The target is a universal stress protein from Halobacteria.

Target sequence: MDCILVAVDDSPEARNALDYALEQFPDATIRVIHVPEFTSGSFDMDAEATVTEQAEQQAADVLEHARELAAERGRPIETEVVFGHPAKATLAYADDNDIEQIVVGSRGQGGMKRILLGSVAETIMRRADCPVTVVR

Starting binder sequence: GLSPEEREALREIIMDIEHIRDLSIYRLMQAQRRVRRRRARGEEPRESDLRLIEDLKGLIRALEARIAALQ

Predicted starting complex, target first:
């Protein structure tokens, strides 16, 4: 059974990537991951317990949106939160889970419109040991 | 200036450091949660968790400084 990995965030490009995977691989197992980012602009290391719970809730919300999109198409998906740098964590996940193809949006949350290919997608494309589909 | 190959190698190093930093942040969050859960039960936090929290904060700051120095 083919296993297709989709890495998502809240970007329109990630929604397009999941839509694409669901359409193009109707008989495959679709695994959807989200890798939270903990940069200085998105996370305060000295924060109290509520910030930790908020970060976990934000990741859960991203995957719930993915589950909702899949449900609209009548498709089950498997979802997981994965930690680390988005590109490296996605690549490691693909290797560890015998993923046959990675599908990602061309840009992530907050990407500038003038940038055709975000750094995460570029890294995944260059370094993956399996086919990568980049969706606009 | 740096060659294209040298710029790419530098980007890889920065991404490796960013990966370690983000994993360390997750470990920090887990340790902080363990401390809070024990206190909520009326228990003293484990000394190992308190030390780990202090060590991870230091590591994260050092990794962030290293990233900034390489950019």
């Amino acid at each position: 059974m083919d296993c297709i990995l989709v890495a998502v965030d809240d970007s329109p490009e990630a929604r397009n990537a999941l839509d694409y995977a669901l359409e193009q691989f109707p008989d495959a197992t679709i695994r959807v991951i989200h890798v939270p980012e903990f940069t200085s602009g998105s996370f305060d290391m000295d924060a109290e317990a509520t910030v930790t719970e908020q970060a976990e809730q934000q990741a859960a919300d991203v995957l719930e949106h993915a589950r909702e999109l899949a449900a609209e198409r009548g498709r089950p998906i498997e979802t997981e939160v994965v930690f680390g740098h988005p590109a490296k964590a996605t690549l490691a996940y693909a290797d560890d889970n015998d993923i046959e193809q990675i599908v990602v949006g061309s840009r992530g949350q907050g990407g500038m419109k003038r940038i055709l290919l975000g750094s995460v997608a570029e890294t995944i494309m260059r370094r993956a040991d399996c086919p990568v589909t980049v969706v606009r | 200036g740096l060659s294209p190959e040298e710029r790419e190698a530098l980007r890889e190093i920065i991404m490796d450091i960013e990966h370690i930093r983000d994993l360390s942040i997750y470990r920090l969050m887990q340790a902080q949660r363990r401390v809070r859960r024990r206190r909520a039960r009326g228990e003293e936090p484990r000394e190992s968790d308190l030390r780990l929290i202090e060590d991870l904060k230091g590591l994260i700051r050092a990794l962030e400084a290293r990233i900034a120095a390489l950019q």

All structures here are predicted, and the effect of each change comes from comparing computed interfaces, not from measurement.

Problem: The starting binder is the first template, meaning the best design so far, on which each variant is built. Its M15, in the first helix, rests against target H85 and T123. What does M15Y do?

Solution: Predicted affinity decreases sharply, and M15 stays. The variant has no reliably modelled binding position, so its contacts cannot be read. A rigid aromatic ring may fit less easily here than flexible methionine.

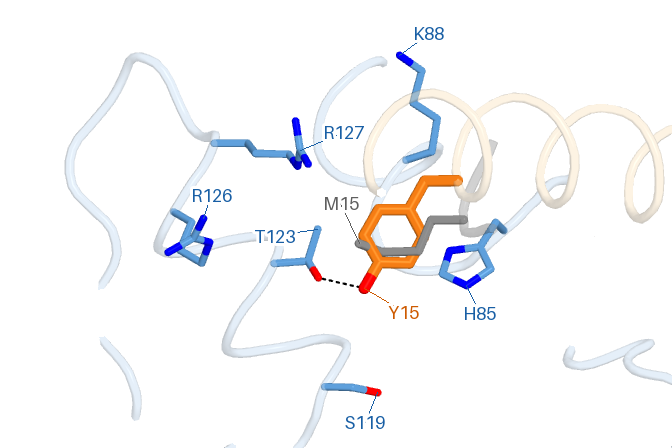
M15Y is shown near target H85, K88 and T123, with the old side chain in gray, the new one in orange and target residues in blue. Dashes in these pictures mark polar contacts in a single prediction; the text follows the consensus of the predictions, so the two can differ.

Problem: Further along the first helix, binder I25 contacts target F38 and F43, and binder L28 contacts target M45. How does I25V/L28R fare?

Solution: It ranks far lower and is dropped. No dependable complex is predicted. Shortening one hydrophobic side chain and charging another could each weaken packing on this nonpolar loop, but their effects cannot be separated.

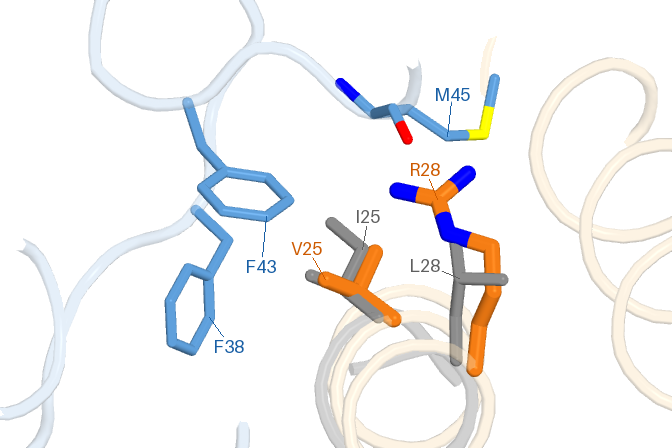
I25V/L28R is overlaid on the template's pose beside target F38, F43 and M45.

Problem: Binder R21 only grazes target T39, while I25 lies against the rings of target F38 and F43. What follows from R21Y/I25S?

Solution: The pair is predicted to be strongly deleterious, leaving the template unchanged. The binder's placement becomes uncertain. Small, polar serine is plausibly a poor partner for phenylalanines, although the new tyrosine may also be responsible.

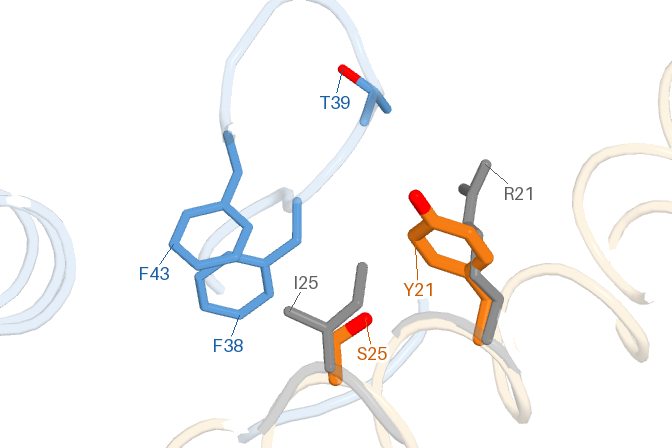
R21Y/I25S is overlaid on the template's pose beside target F38, T39 and F43.

Problem: Binder L23 touches target F83 and G84, and I60, in the binder's second helix, touches target M45. What happens with L23F/I60F?

Solution: The variant is inferior by the score and is set aside. It cannot be placed on the target with confidence. Both replacements stay hydrophobic, so bulk or shape may be the difficulty at either site.

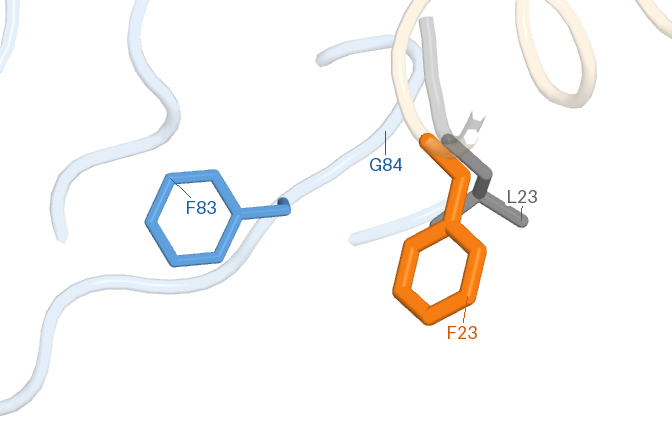
L23F is shown with target F83 and G84.

Problem: Binder R11 forms a salt bridge with target E122 but also lies near the like-charged target R126. What is the effect of R11Q?

Solution: It is predicted to be neutral, and R11 is retained. Glutamine makes no lasting contact with the target. Losing an attraction and a repulsion together may roughly cancel out.

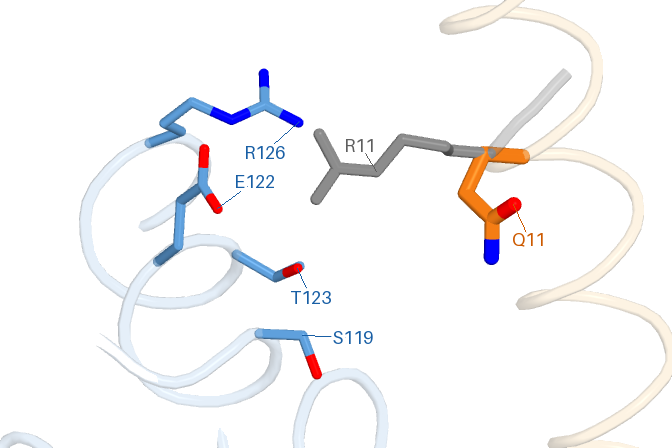
R11Q is shown with target S119, E122, T123 and R126.

Problem: Binder H19 nestles against target G84, H85, K88 and A89 and hydrogen bonds to the backbone of H85. How does H19Y compare?

Solution: The calculation strongly disfavors it, so histidine remains. No trustworthy arrangement of the complex emerges. Tyrosine is longer and lacks the ring nitrogens of histidine, so it probably cannot reproduce the close fit and the hydrogen bond.

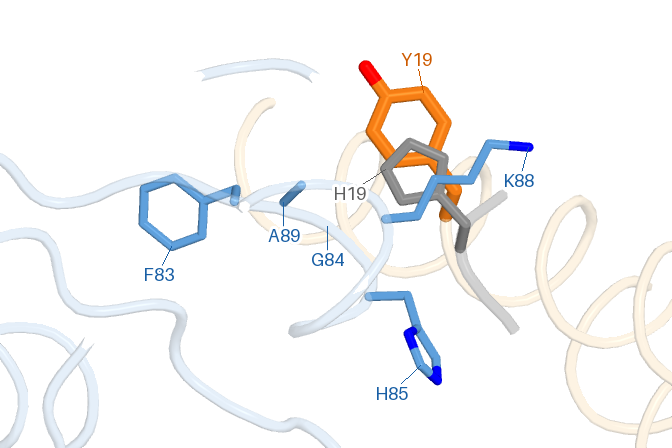
H19Y is shown with target F83, G84, H85, K88 and A89.

Problem: Binder E8 forms a salt bridge with target R126, and binder E12 does so with both R126 and R127. What does E8D/E12F change?

Solution: Predicted affinity is essentially unchanged, and the pair is not adopted. D8 pairs with both arginines, while F12 leans on target K88, T123 and R127. The aspartate may take over the charge pairing as the ring covers the nonpolar parts of these side chains.

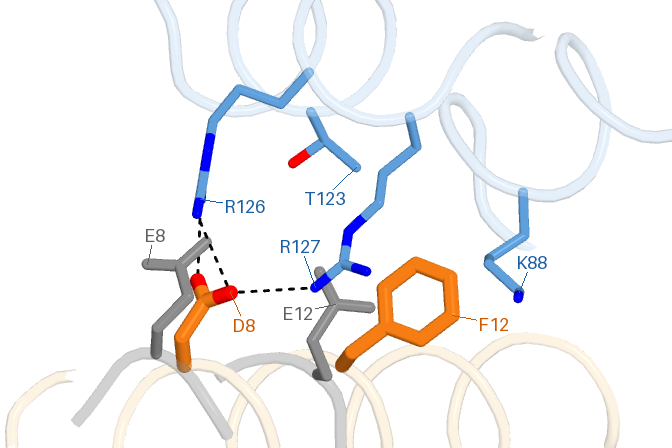
E8D/E12F is shown with target K88, T123, R126 and R127.

Problem: Binder Y26, in the first helix, lies against target F83. What comes of Y26H?

Solution: The variant is far inferior by the score and is discarded. The prediction settles on no clear binding position. Histidine may keep much of the bulk of a ring while offering F83 a less hydrophobic surface.

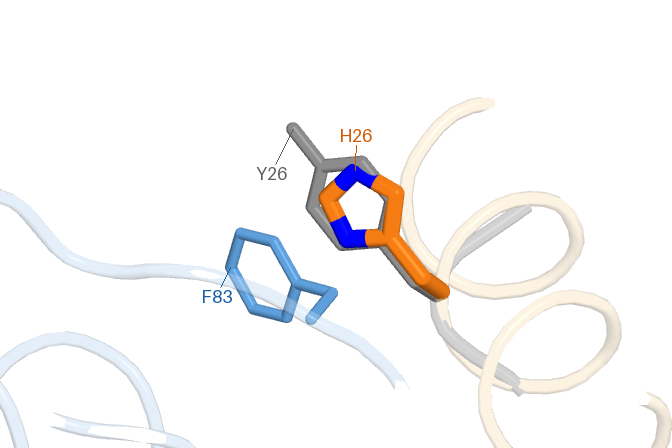
Y26H is overlaid on the template's pose beside target F83.

Problem: With the same contact between binder Y26 and target F83 in place, what comes of Y26G?

Solution: Predicted affinity increases greatly, and this variant becomes the template. G26 hardly touches F83, but binder M29 now reaches target A55, E56 and F83. Binder E8 loses its salt bridge to target R126, while L28 and M29 loosen from target M45 and F38, respectively. Removing the ring seems to let the helix settle differently and give M29 room, which histidine presumably does not allow.

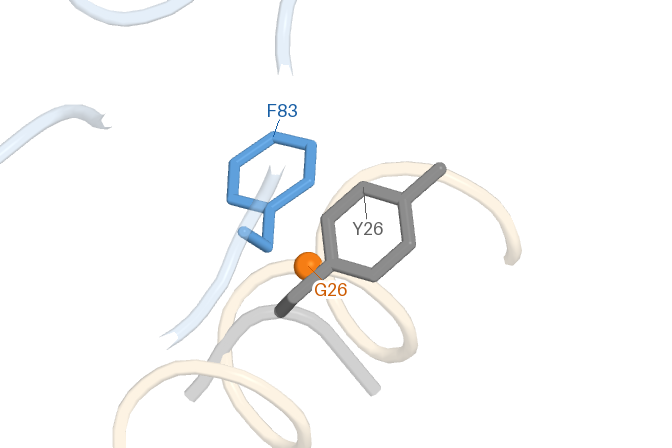
Y26G is shown with target F83.

Problem: In this template, binder L28 makes only slight contact with target F43 and M45. How does L28F fare?

Solution: It ranks higher and is carried forward. F28 sits against both residues, and binder K57 regains a salt bridge with target D46. The larger ring probably spans a gap that leucine leaves, and it suits aromatic and sulfur-containing neighbors.

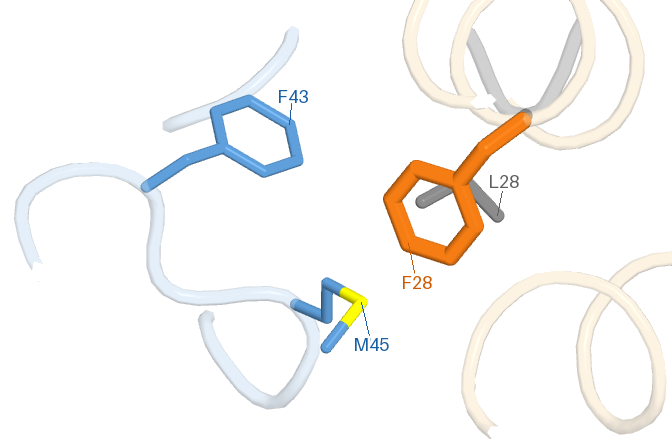
L28F is shown with target F43 and M45.

Problem: Binder E18 contacts target H85, and binder D22, one turn along, contacts target F38 and G84. What is the result of E18Q/D22G?

Solution: The pair is predicted to be beneficial, and both replacements enter the template. Q18 keeps the H85 contact, G22 just brushes target F83 and G84, and binder R21 and M29 gain contact with target F38. Removing negative charge beside a largely nonpolar surface may help, as may the extra room, but neither replacement can be credited alone.

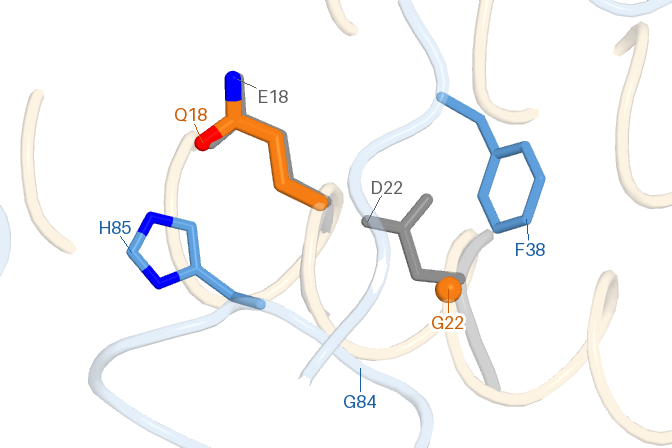
E18Q/D22G is shown with target F38, G84 and H85.

Problem: Binder G22 lightly touches target F83 and G84, and binder G26 lightly touches F83. What happens when G22D/G26Y restores the starting residues?

Solution: Predicted affinity decreases steeply, so both glycines stay. D22 meets target F38 and G84, and Y26 and binder L23 meet F83. However, binder M29 loses target A55 and F83, and binder R36 loses its salt bridge with target E56. The restored side chains appear to obstruct more useful contacts, consistent with the result for Y26G.

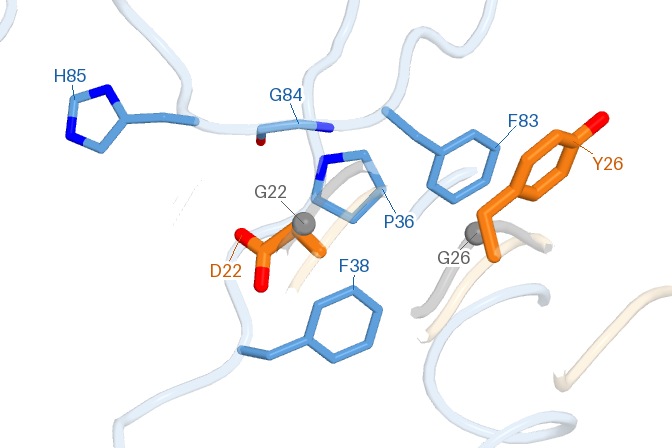
G22D/G26Y is shown with target P36, F38, F83, G84 and H85.

Problem: Binder Q18 rests on target H85, and binder I60 on target M45. How does Q18S/I60F compare?

Solution: It is disfavored by the calculation and is not kept. S18 scarcely reaches target G84 and H85. F60 contacts target F43 and M45, and binder E64 gains a hydrogen bond to target S40, but binder M29 loses target A55 and binder R61 loses M45. Serine may be too short, or the ring may displace its neighbors. Both variants containing I60F rank lower, though neither isolates it.

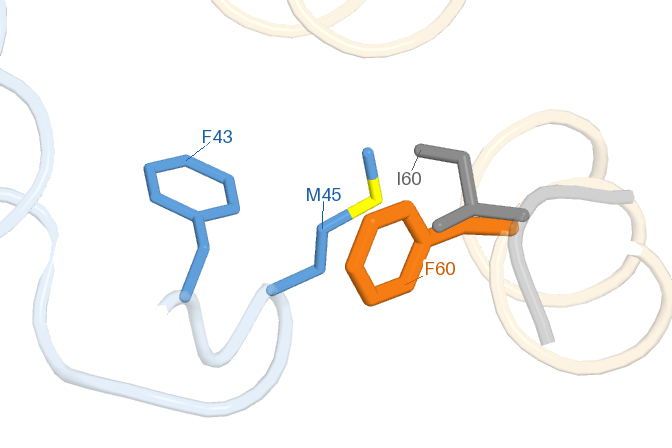
I60F is shown with target F43 and M45.

Problem: Binder D16 forms a salt bridge with target K88. What does D16T do?

Solution: The variant ranks about level with the template, which keeps D16. Threonine makes only marginal contact with K88. The salt bridge apparently adds little, perhaps because water competes for both charges.

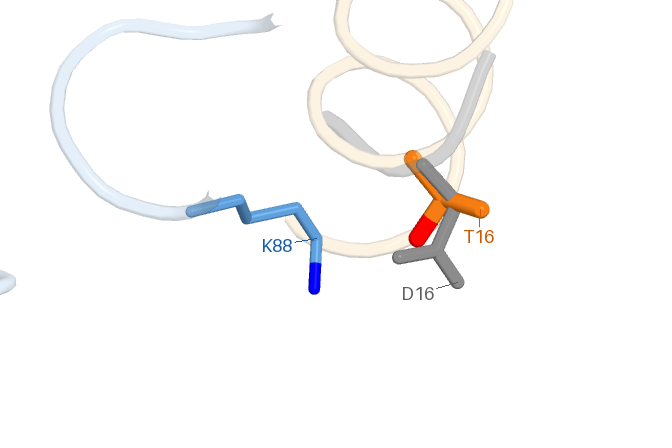
D16T is shown with target K88.

Problem: Binder M29 is surrounded by target F38, F43, T52, A55, E56 and F83, and binder R33 forms a salt bridge with E56. What follows from M29K/R33Q?

Solution: The pair is predicted to be highly deleterious and is rejected. K29 pairs with E56 and still touches T52 and F83, but no longer F38, F43 or A55. Q33 has no stable partner, and binder R36 loses its bridge to E56. The new charge pair probably cannot repay the lost hydrophobic packing and arginine bridges, though each replacement's share is unknown.

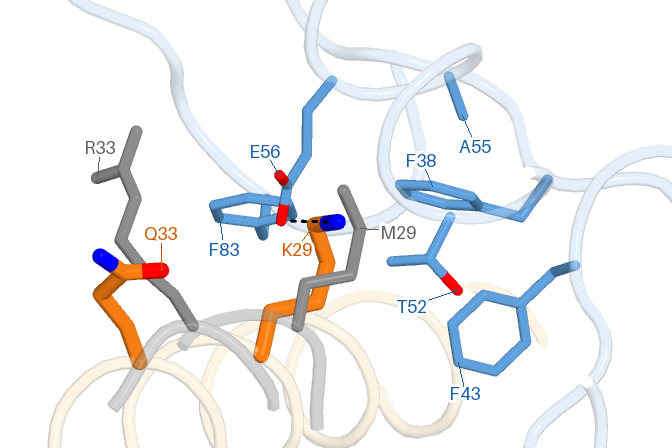
M29K/R33Q is shown with target F38, F43, T52, A55, E56 and F83.

Problem: Binder I25 contacts target F38 and F43, and E64, in the binder's second helix, contacts target S40. How does I25E/E64M fare?

Solution: It ranks much lower, and the template stands. The modelled placement is too uncertain to interpret. Burying a carboxylate against phenylalanines is likely to be costly, but the replacement at 64 could also contribute.

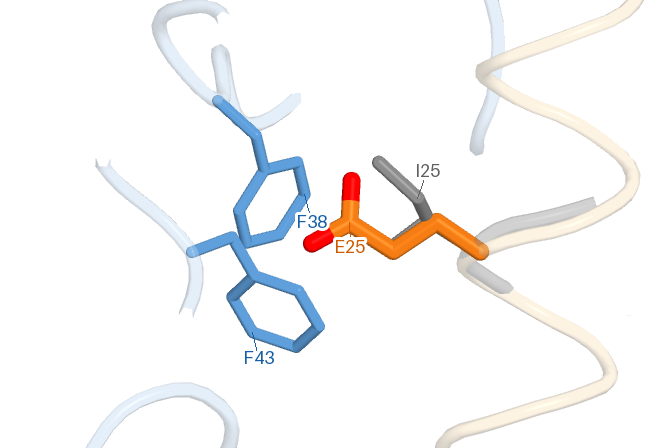
I25E is overlaid on the template's pose beside target F38 and F43.

Problem: Binder E64 lies against target S40. What is the effect of E64L alone?

Solution: Predicted affinity decreases markedly, so glutamate is retained. L64 turns to target F43, while binder F28 loses target M45 and binder M29 loses target F38 and F43. Leucine may compete for F43 and disturb the loop's packing against the first helix, whereas a polar side chain suits S40.

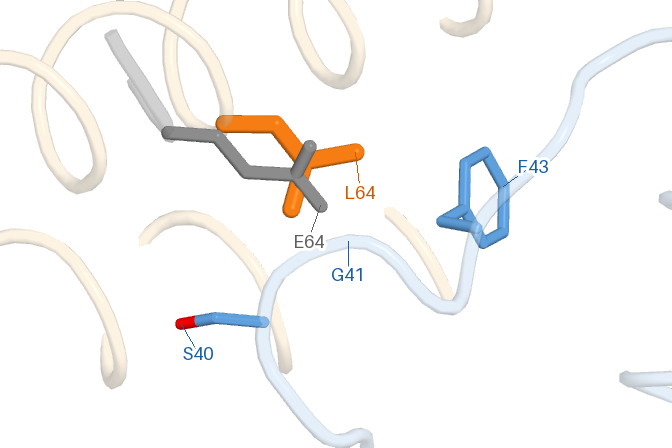
E64L is shown with target S40, G41 and F43.

Problem: Binder Q32, in the first helix, touches target T52. What does Q32D change?

Solution: The replacement is predicted to be neutral, and Q32 stays. Aspartate keeps the T52 contact, which suggests that this site accepts some variation in length and charge.

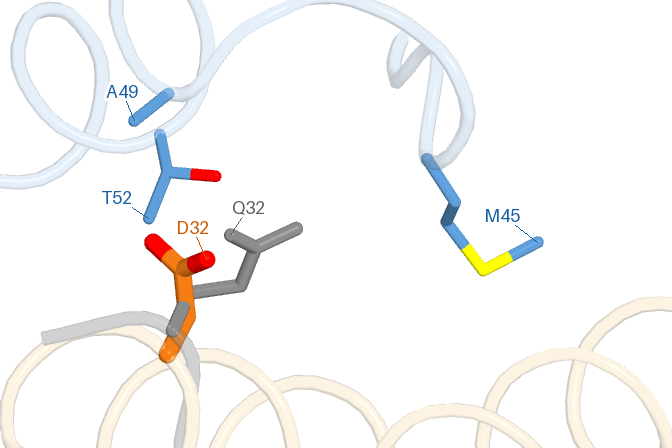
Q32D is shown with target M45, A49 and T52.

Problem: Binder M15 now contacts target H85, K88 and T123. How does M15Y fare in the current template?

Solution: It is inferior by the score, though by less than in the starting binder, and is not adopted. Y15 keeps those contacts, adds target A87 and hydrogen bonds to the backbone of K88, while the distant binder R33 loses its salt bridge with target E56. The local contacts do not explain the decline, but the rigid ring may shift the helix.

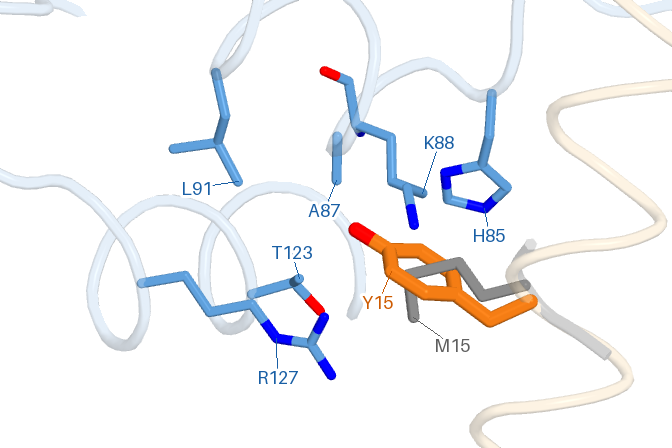
M15Y is shown with target H85, A87, K88, L91, T123 and R127.

The best design overall carries E18Q/D22G/Y26G/L28F. It ranks far higher than the starting binder, and its interface is predicted with confidence.

Final binder sequence: GLSPEEREALREIIMDIQHIRGLSIGRFMQAQRRVRRRRARGEEPRESDLRLIEDLKGLIRALEARIAALQ

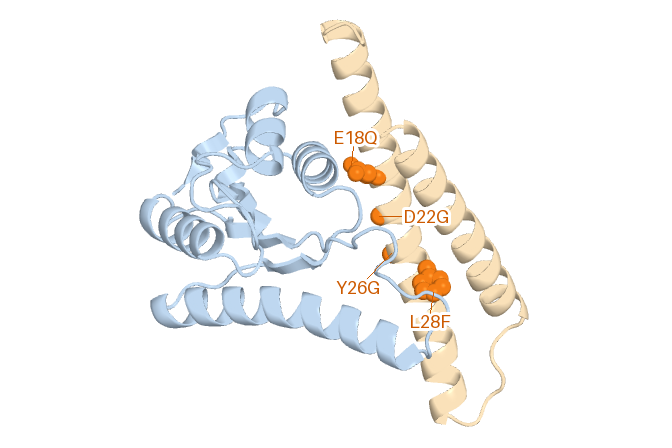
The whole final complex is shown with the target in pale blue, the binder in pale orange and the side chains that differ from the start as orange spheres.

Against this target, the predictions favor a helix that lies close to F83 and G84 and presents hydrophobic side chains to F38, F43 and M45. On the binder, that means glycine at 26, an aromatic ring at 28, isoleucine at 25 and methionine at 29, although the last two are only replaced alongside other residues. Glutamine at 18 and glycine at 22 are favored as a pair. Binder H19 and M15 suit the surface around target H85 and K88. In the second helix, I60 contacts target M45, and polar E64 is preferred to leucine beside target S40.

Around this core, binder R33 and R36 pair with target E56, and K57 and R61 with target D46. Binder positions 11, 16 and 32 tolerate the polar replacements tried, and 8 and 12 tolerate a joint change. The predictions argue against a ring at 26, tyrosine at 15 or 19, leucine at 64 and, less certainly, polar or charged side chains at 25, 28 and 29. Above all, they disfavor gaining a local contact at the expense of the packing around M29.